The target is an anti-sigma factor antagonist, a type of bacterial protein that helps regulate transcription. Its site is a largely helical surface with adjoining loop residues, and the binder is a nanobody.

Target sequence: MAEEHMTDAQSTEQAPHPGSGLSVTATTAHDACVLTLAGEIDHDTGETLRHALDPSLTGRPRIVADLRQVTFMDSSGINILLTAHHTATAAGGWLRLAAPTPAVLRTLQIVGLDQIIDCRPTLQDALDG

Starting nanobody: DVQLVESGGGLVQPGGSLRLSCAASGFTGPIIEFGWFRQAPGKEREFIGAIFEAWGLIYYAISERGRFTISRDNSKNTLYLQMNSLRPEDTAVYYCAARVPTGGKYSRGGGMDYWGQGTLVTVSS

Structure prediction before any mutation:
């Protein structure tokens, strides 16, 4: 009889907050604020994203939004990212997007946001400048 | 020569309305982002909103709570900002700005490529 083996070493590290389809973890790397996002960015979760970005837009902001675990993004997310981009730029800083999933990348390309905001295929690329 | 020229600024009482216009001329290719910014005295330039040419999509800064409306006429060369329910804190120089394609693989990020000279809006009782 084969024993059932469960491989869940990573499954609970960044579960979404109760009542939210988006989780956010903020860390610092290379003098940038790295926002690690997981889940969906839509009308229901946009406030979570906006709140996470707001403190990061102070001083001379250097922000990387790590999108590798974001499975969906709609126009609410586009609005929030575009606003954060122009705010960071006006303050002499920057916003970069990192590692969008294929679905999110297609959305960014269709609306043209990849021509506005610096978007890199990996987190390391975004941190390297 | 590329030009962006704002007009329609002036003095208005609180609660009033103004419509700003931005005439674009001299562009040889598409404008991919066409938008409005403002700068109040002593403050950083603030994004208001923009139209993306590809789909005609309009995006507004999160801080705008529905008092401002951006539109573009059929010519695609004039951008408008309708401002309603104006308050003294809306006093600023208003700028239109445009981004054009770079031809590169990835965006450099950064600010807009072209800026108007600005039009002053004063909201005063």
């Amino acid at each position: 009889m084969a024993e059932e083996h469960m491989t869940d070493a990573q499954s609970t590290e960044q579960a979404p907050h109760p009542g939210s389809g988006l989780s956010v973890t903020a860390t610092t790397a290379h003098d940038a604020c790295v926002l690690t996002l997981a889940g969906e960015i839509d009308h229901d979760t946009g406030e979570t994203l906006r709140h996470a970005l707001d403190p990061s837009l102070t001083g001379r902001p250097r922000i990387v939004a790590d999108l590798r675990q974001v499975t969906f993004m709609d126009s609410s997310g586009i609005n929030i990212l575009l606003t954060a981009h122009h705010t960071a730029t006006a303050a002499g800083g920057w916003l970069r997007l990192a590692a969008p999933t294929p679905a999110v990348l297609r959305t960014l390309q269709i609306v043209g946001l990849d021509q506005i905001i610096d978007c890199r295929p990996t987190l390391q690329d975004a941190l390297d400048g | 020569d590329v030009q962006l020229v704002e007009s329609g600024g002036g003095l208005v009482q609180p609660g009033g309305s103004l419509r700003l216009s931005c005439a674009a001329s001299g562009f040889t290719g598409p404008i991919i982002e066409f938008g409005w910014f403002r700068q109040a005295p002593g403050k950083e330039r603030e994004f208001i909103g923009a139209i993306f040419e590809a789909w005609g999509l309009i995006y507004y800064a999160i801080s705008e709570r529905g008092r401002f409306t951006i539109s573009r006429d059929n010519s695609k060369n004039t951008l408008y900002l309708q401002m309603n329910s104006l308050r003294p804190e809306d006093t600023a120089v208003y700028y239109c700005a445009a981004r054009v394609p770079t031809g590169g693989k990835y965006s450099r990020g950064g600010g807009m490529d072209y800026w108007g000279q600005g039009t002053l809006v004063t909201v005063s009782s």

All structures and outcomes here are computed, and none has been confirmed by experiment. Each candidate is made from the parent, the best design so far. Residues belong to the binder unless marked as the target's, and numbering is sequential along each chain.

## Candidate 1

Mutating isoleucine 32 to tyrosine and serine 107 to lysine is expected to weaken binding greatly. In the parent, both residues lie against target Gln115, and Ser107 hydrogen-bonds to the backbone of target Gln115 and Ile116. Larger side chains may not fit, but the candidate cannot be placed reliably, and neither mutation can be singled out.

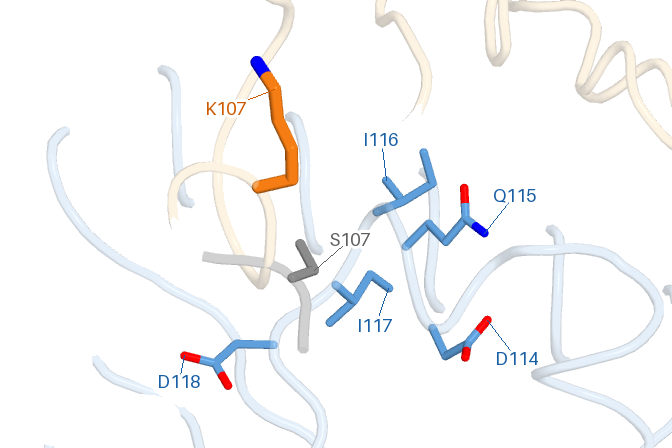
Serine 107 to lysine, overlaid on the parent's pose, with the old side chain gray, the new one orange and target Asp114 through Asp118 blue. The close-ups each come from a single predicted structure, whose polar contacts are dashed; the description keeps to bonds found in a majority of the models.

## Candidate 2

In predicted binding, lysine 105 to methionine is a step backward. Neither side chain at this CDR3 position keeps contact with the target. Elsewhere, hydrophobic contacts rearrange and Tyr59 gains a hydrogen bond to target His86, with no clear explanation for the loss.

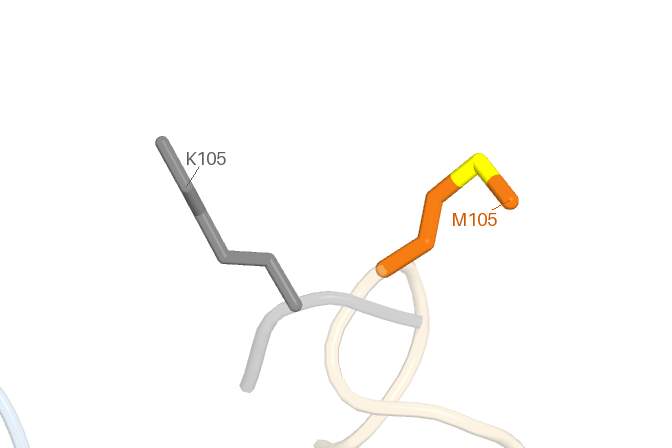
Lysine 105 to methionine, with no target residue near enough to draw.

## Candidate 3

Isoleucine 58 to proline with tyrosine 106 to lysine makes the modelled nanobody bind better. Position 58 has no stable target contact before or after, and position 106 gives up only a graze of target Cys119 and Pro121. The benefit may be indirect: although some contacts lapse, Gly109 gains a backbone hydrogen bond with target Ile116, and Arg108 meets target Gln115. Both mutations carry forward.

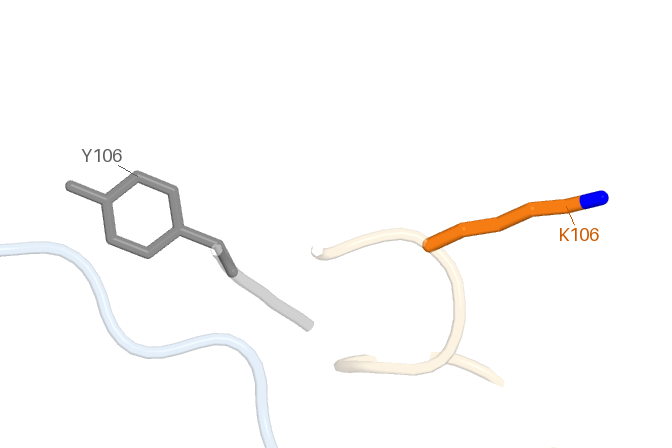
Tyrosine 106 to lysine, superimposed, with no target residue in range.

## Candidate 4

When lysine 105 to methionine enters this new parent, predicted affinity falls sharply. The position again lacks a lasting contact, and Tyr59 replaces Phe47 against target Leu82. That small exchange does not explain so large a loss.

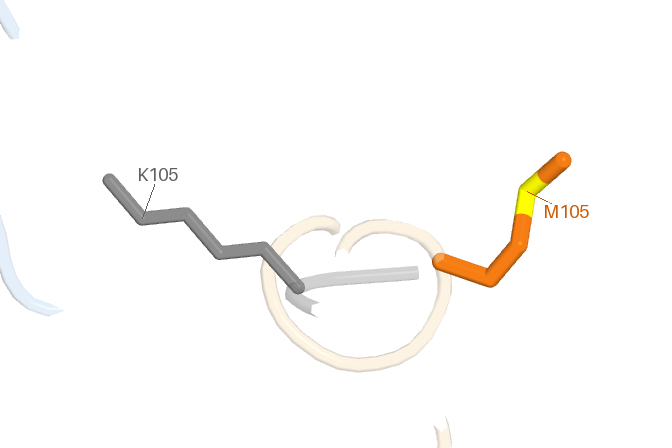
Lysine 105 to methionine, superimposed, with no target residue nearby.

## Candidate 5

Arginine 99 to methionine is expected to improve binding. Arg99 hydrogen-bonds to target His85 and rests on target Ile116; methionine keeps only the latter contact, where an uncharged, hydrophobic chain plausibly suits better. The nanobody also shifts, bringing Phe37 onto target Ala90, Ala54 onto target Val111 and Trp55 onto target Ser75 at the expense of other packing. This candidate becomes the parent.

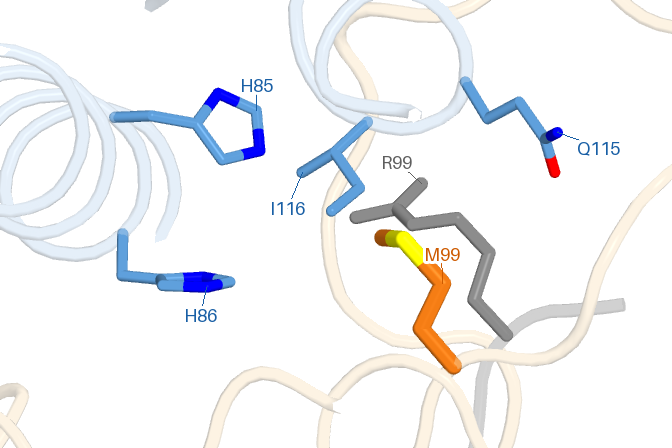
Arginine 99 to methionine beside target His85, His86, Gln115 and Ile116.

## Candidate 6

In computed binding, proline 101 to histidine with glycine 110 to tyrosine is a large setback. Position 101 loses its faint contact with target Gln115, while position 110 keeps its backbone hydrogen bond to target His85. The contacts leave the loss unexplained, though replacing glycine could strain CDR3.

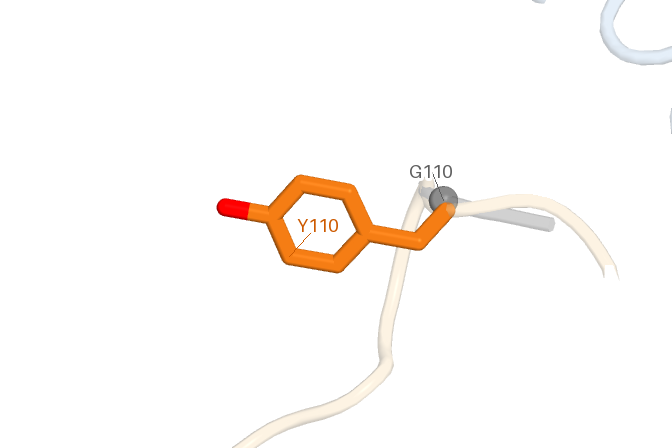
Glycine 110 to tyrosine, with no target residue close enough to show.

## Candidate 7

Alanine 54 to isoleucine with arginine 108 to serine makes the nanobody a much poorer predicted binder. Position 54 stays against target Val111. Position 108 trades glancing contacts along target Asp114 through Asp118 for a backbone hydrogen bond to that Asp118. No obvious defect emerges, and either mutation could be responsible.

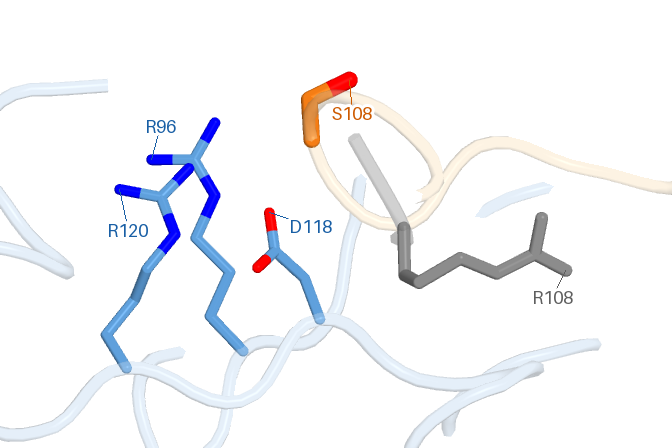
Arginine 108 to serine, superimposed near target Arg96, Asp118 and Arg120.

## Candidate 8

With glycine 109 to proline, modelled affinity drops steeply. The backbone hydrogen bond between Gly109 and target Ile116 disappears, as does that between Gly110 and target His85. Proline lacks an amide hydrogen and restricts the backbone, so it probably keeps this loop from lying along the target.

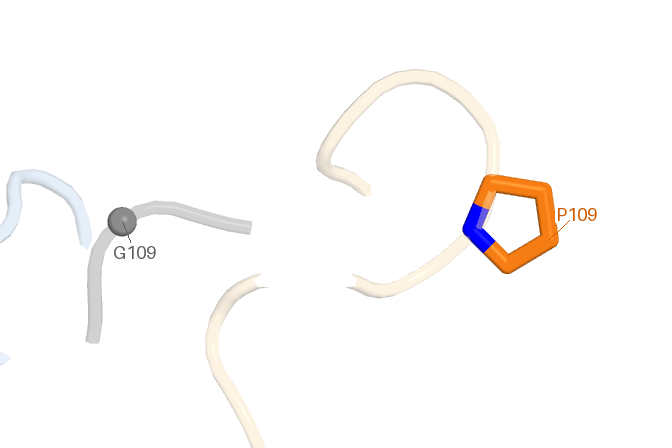
Glycine 109 to proline, superimposed, with no target residue in range.

## Candidate 9

Isoleucine 32 to valine with tryptophan 55 to serine is expected to leave binding about as it is. Position 32 moves from target Ile116 to Gln115. Ser55 still touches target Val111 but loses tryptophan's contacts with target Ser75, Ile78 and Asn79. New packing by Phe47 and Tyr59 may compensate. The parent is retained.

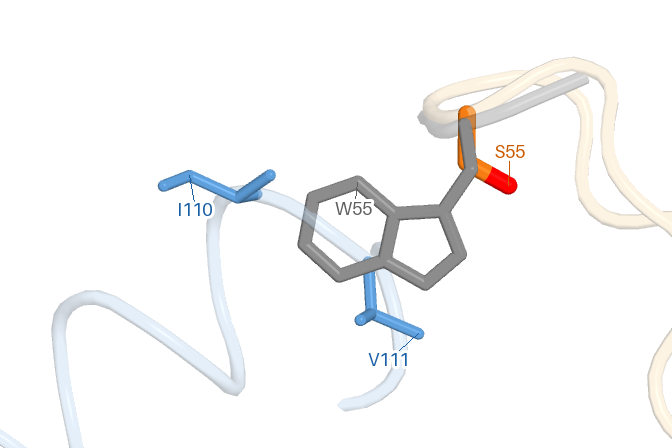
Tryptophan 55 to serine, superimposed beside target Ile110 and Val111.

## Candidate 10

For predicted binding, tyrosine 59 to glycine is a step down. Tyr59, in CDR2, lies against target Asn79 and Leu82 and hydrogen-bonds to target His86. Glycine merely brushes target Ile116, and the nanobody sits differently, suggesting that the tyrosine helps set its orientation.

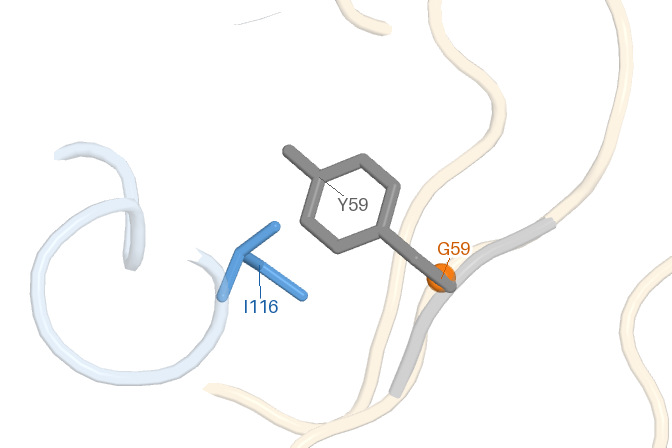
Tyrosine 59 to glycine, superimposed near target Ile116.

## Candidate 11

Tyrosine 59 to serine with arginine 108 to asparagine makes the modelled nanobody bind less well. Ser59 hydrogen-bonds to target Asn79, and Asn108 to target Arg96. These bonds may not repay the loss of tyrosine's contacts with target Leu82 and His86, although the mutations' effects cannot be separated.

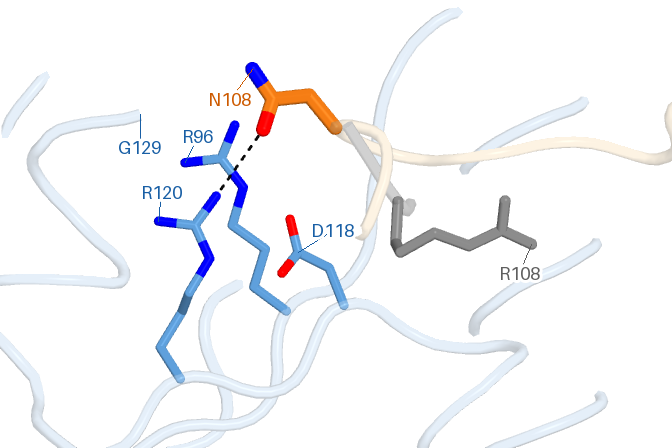
Arginine 108 to asparagine, superimposed near target Arg96, Asp118, Arg120 and Gly129.

## Candidate 12

On mutating isoleucine 32 to leucine and tyrosine 59 to asparagine, computed affinity falls. Position 32 exchanges target Ile116 for Gln115. Asn59 only skims target Ile78, Asn79 and Leu82, and seems too short to reproduce tyrosine's packing or reach target His86.

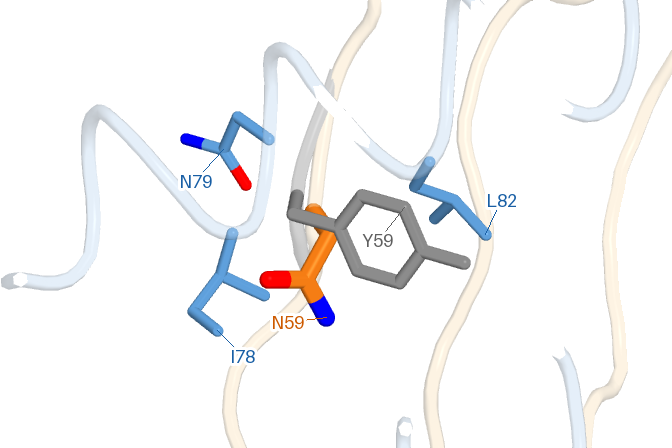
Tyrosine 59 to asparagine, superimposed beside target Ile78, Asn79 and Leu82.

## Candidate 13

Tyrosine 59 to asparagine alone is expected to weaken binding greatly. Asparagine again makes only glancing contact, and Trp55 loses both its packing against target Ile78 and its hydrogen bond to target Asn79. This mutation is thus sufficient for a loss; why the loss is milder alongside Leu32 is unclear.

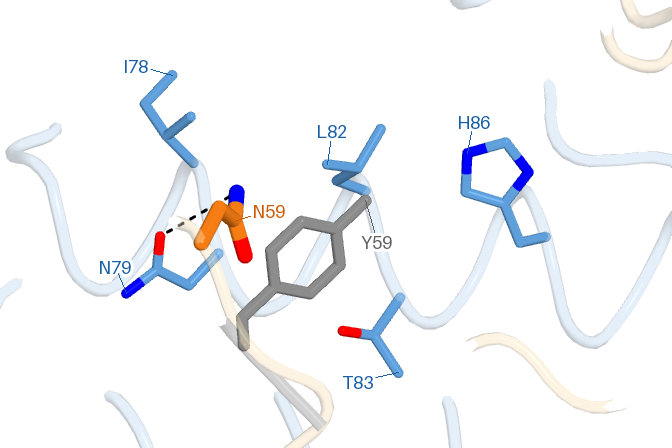
Tyrosine 59 to asparagine with target Ile78, Asn79, Leu82, Thr83 and His86.

## Candidate 14

In modelled binding, isoleucine 32 to threonine with glycine 109 to proline is a long step backward. Both positions lose their hold on target Ile116, and Gly110 again loses its bond to target His85. Proline alone is already very costly, so threonine's share is uncertain.

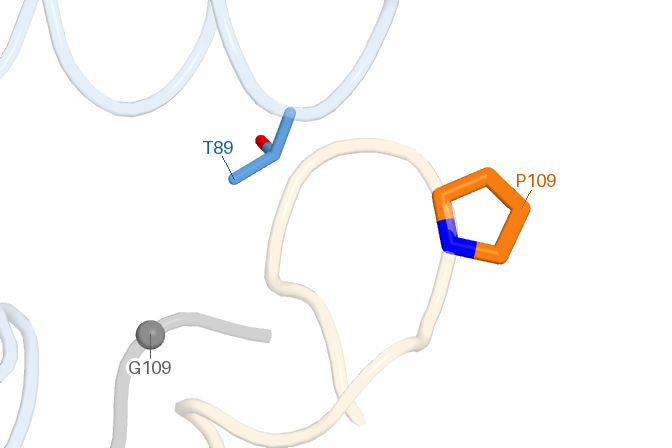
Glycine 109 to proline, superimposed near target Thr89.

## Candidate 15

Phenylalanine 52 to aspartate makes predicted binding much worse. The CDR2 ring covers target Leu82, Val111 and Ile116, whereas aspartate scarcely reaches that Leu82. The likely cost is lost hydrophobic packing, together with a charge placed beside a nonpolar patch.

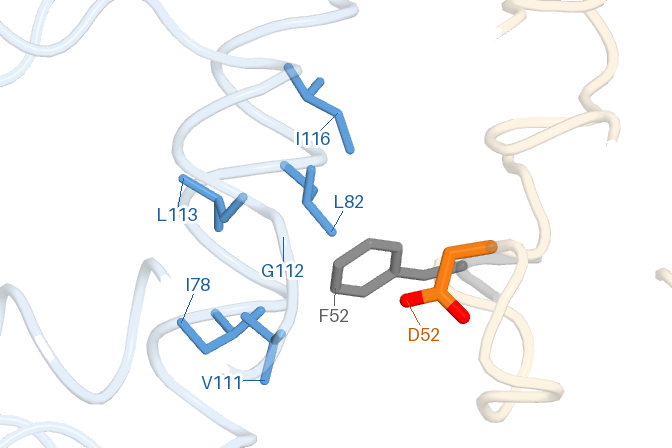
Phenylalanine 52 to aspartate among target Ile78, Leu82, Val111, Leu113 and Ile116.

## Candidate 16

With tryptophan 55 to methionine and tyrosine 59 to leucine, expected affinity declines. Met55 retains only target Val111, and Leu59 only target Leu82; the hydrogen bonds to target Asn79 and His86 are gone. Hydrophobicity alone appears insufficient to replace this aromatic pair.

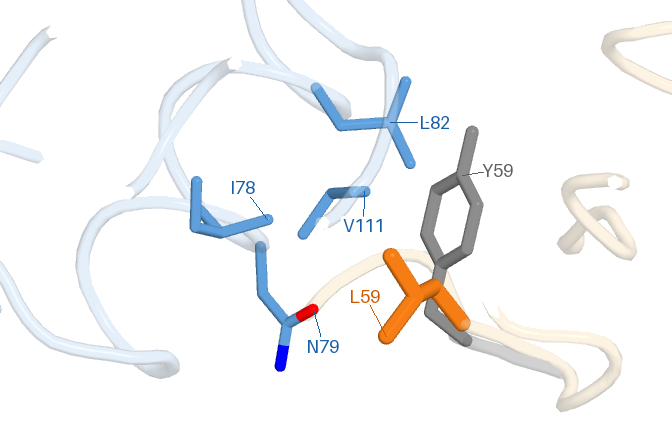
Tyrosine 59 to leucine, superimposed beside target Ile78, Asn79, Leu82 and Val111.

## Candidate 17

Proline 101 to serine with glycine 111 to serine is expected to improve binding. Ser101 hydrogen-bonds to target Gln115, which proline only grazes, while position 111 stays in slight contact with target Thr89. Backbone hydrogen bonds also form from Thr102 to target Gln115 and from Ser107 to target Asp114. This richer polar network may explain the gain, though neither mutation is tested alone. Both are kept.

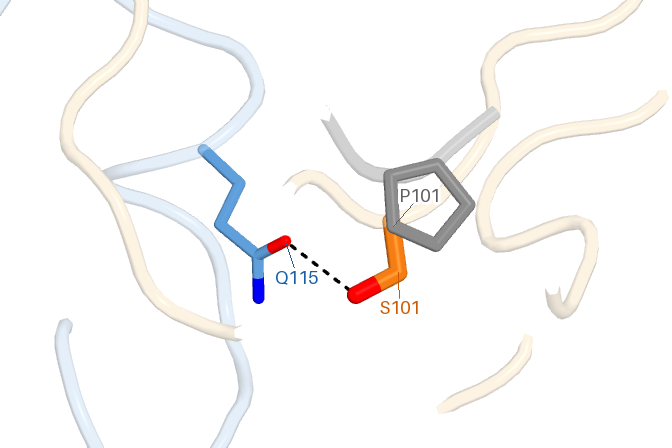
Proline 101 to serine beside target Gln115.

## The resulting design

Candidate 17 is the best overall, with a confidently modelled interface and far better predicted binding than the start. It carries Pro58, Met99, Ser101, Lys106 and Ser111.

Final nanobody: DVQLVESGGGLVQPGGSLRLSCAASGFTGPIIEFGWFRQAPGKEREFIGAIFEAWGLPYYAISERGRFTISRDNSKNTLYLQMNSLRPEDTAVYYCAAMVSTGGKKSRGGSMDYWGQGTLVTVSS

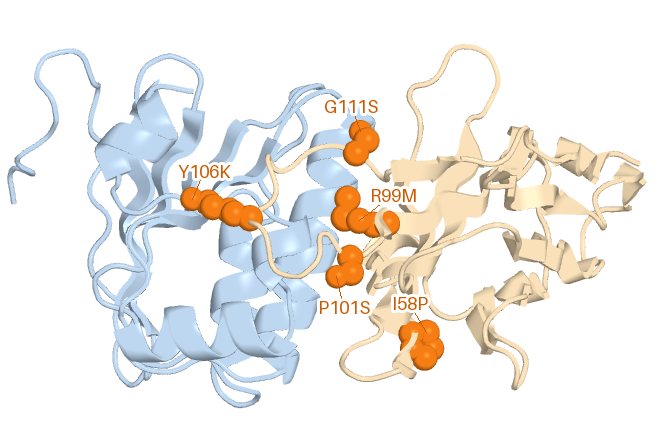
The final complex, with the target pale blue, the nanobody pale orange and side chains that differ from the start as orange spheres.

## What the target wants

The predictions favor aromatic side chains against the target's helices: Phe52 over target Ile78, Leu82, Val111 and Ile116, and Tyr59 spanning target Asn79, Leu82 and His86. Methionine is preferred to arginine at position 99, beside target Ile116. Trp55 makes broad contact but appears replaceable, at least by serine alongside Val32. Glu33, Phe37, Phe47 and Met112 surround target His86, although their alternatives are untested.

Along target Asp114 through Ile116, the predictions favor small hydrogen-bonding side chains in CDR3, as in Ser101, Thr102 and Ser107, with glycines retained at 109 and 110. They disfavor aspartate at 52, smaller replacements for Tyr59, proline at 109 and, for reasons the contacts do not reveal, methionine at 105.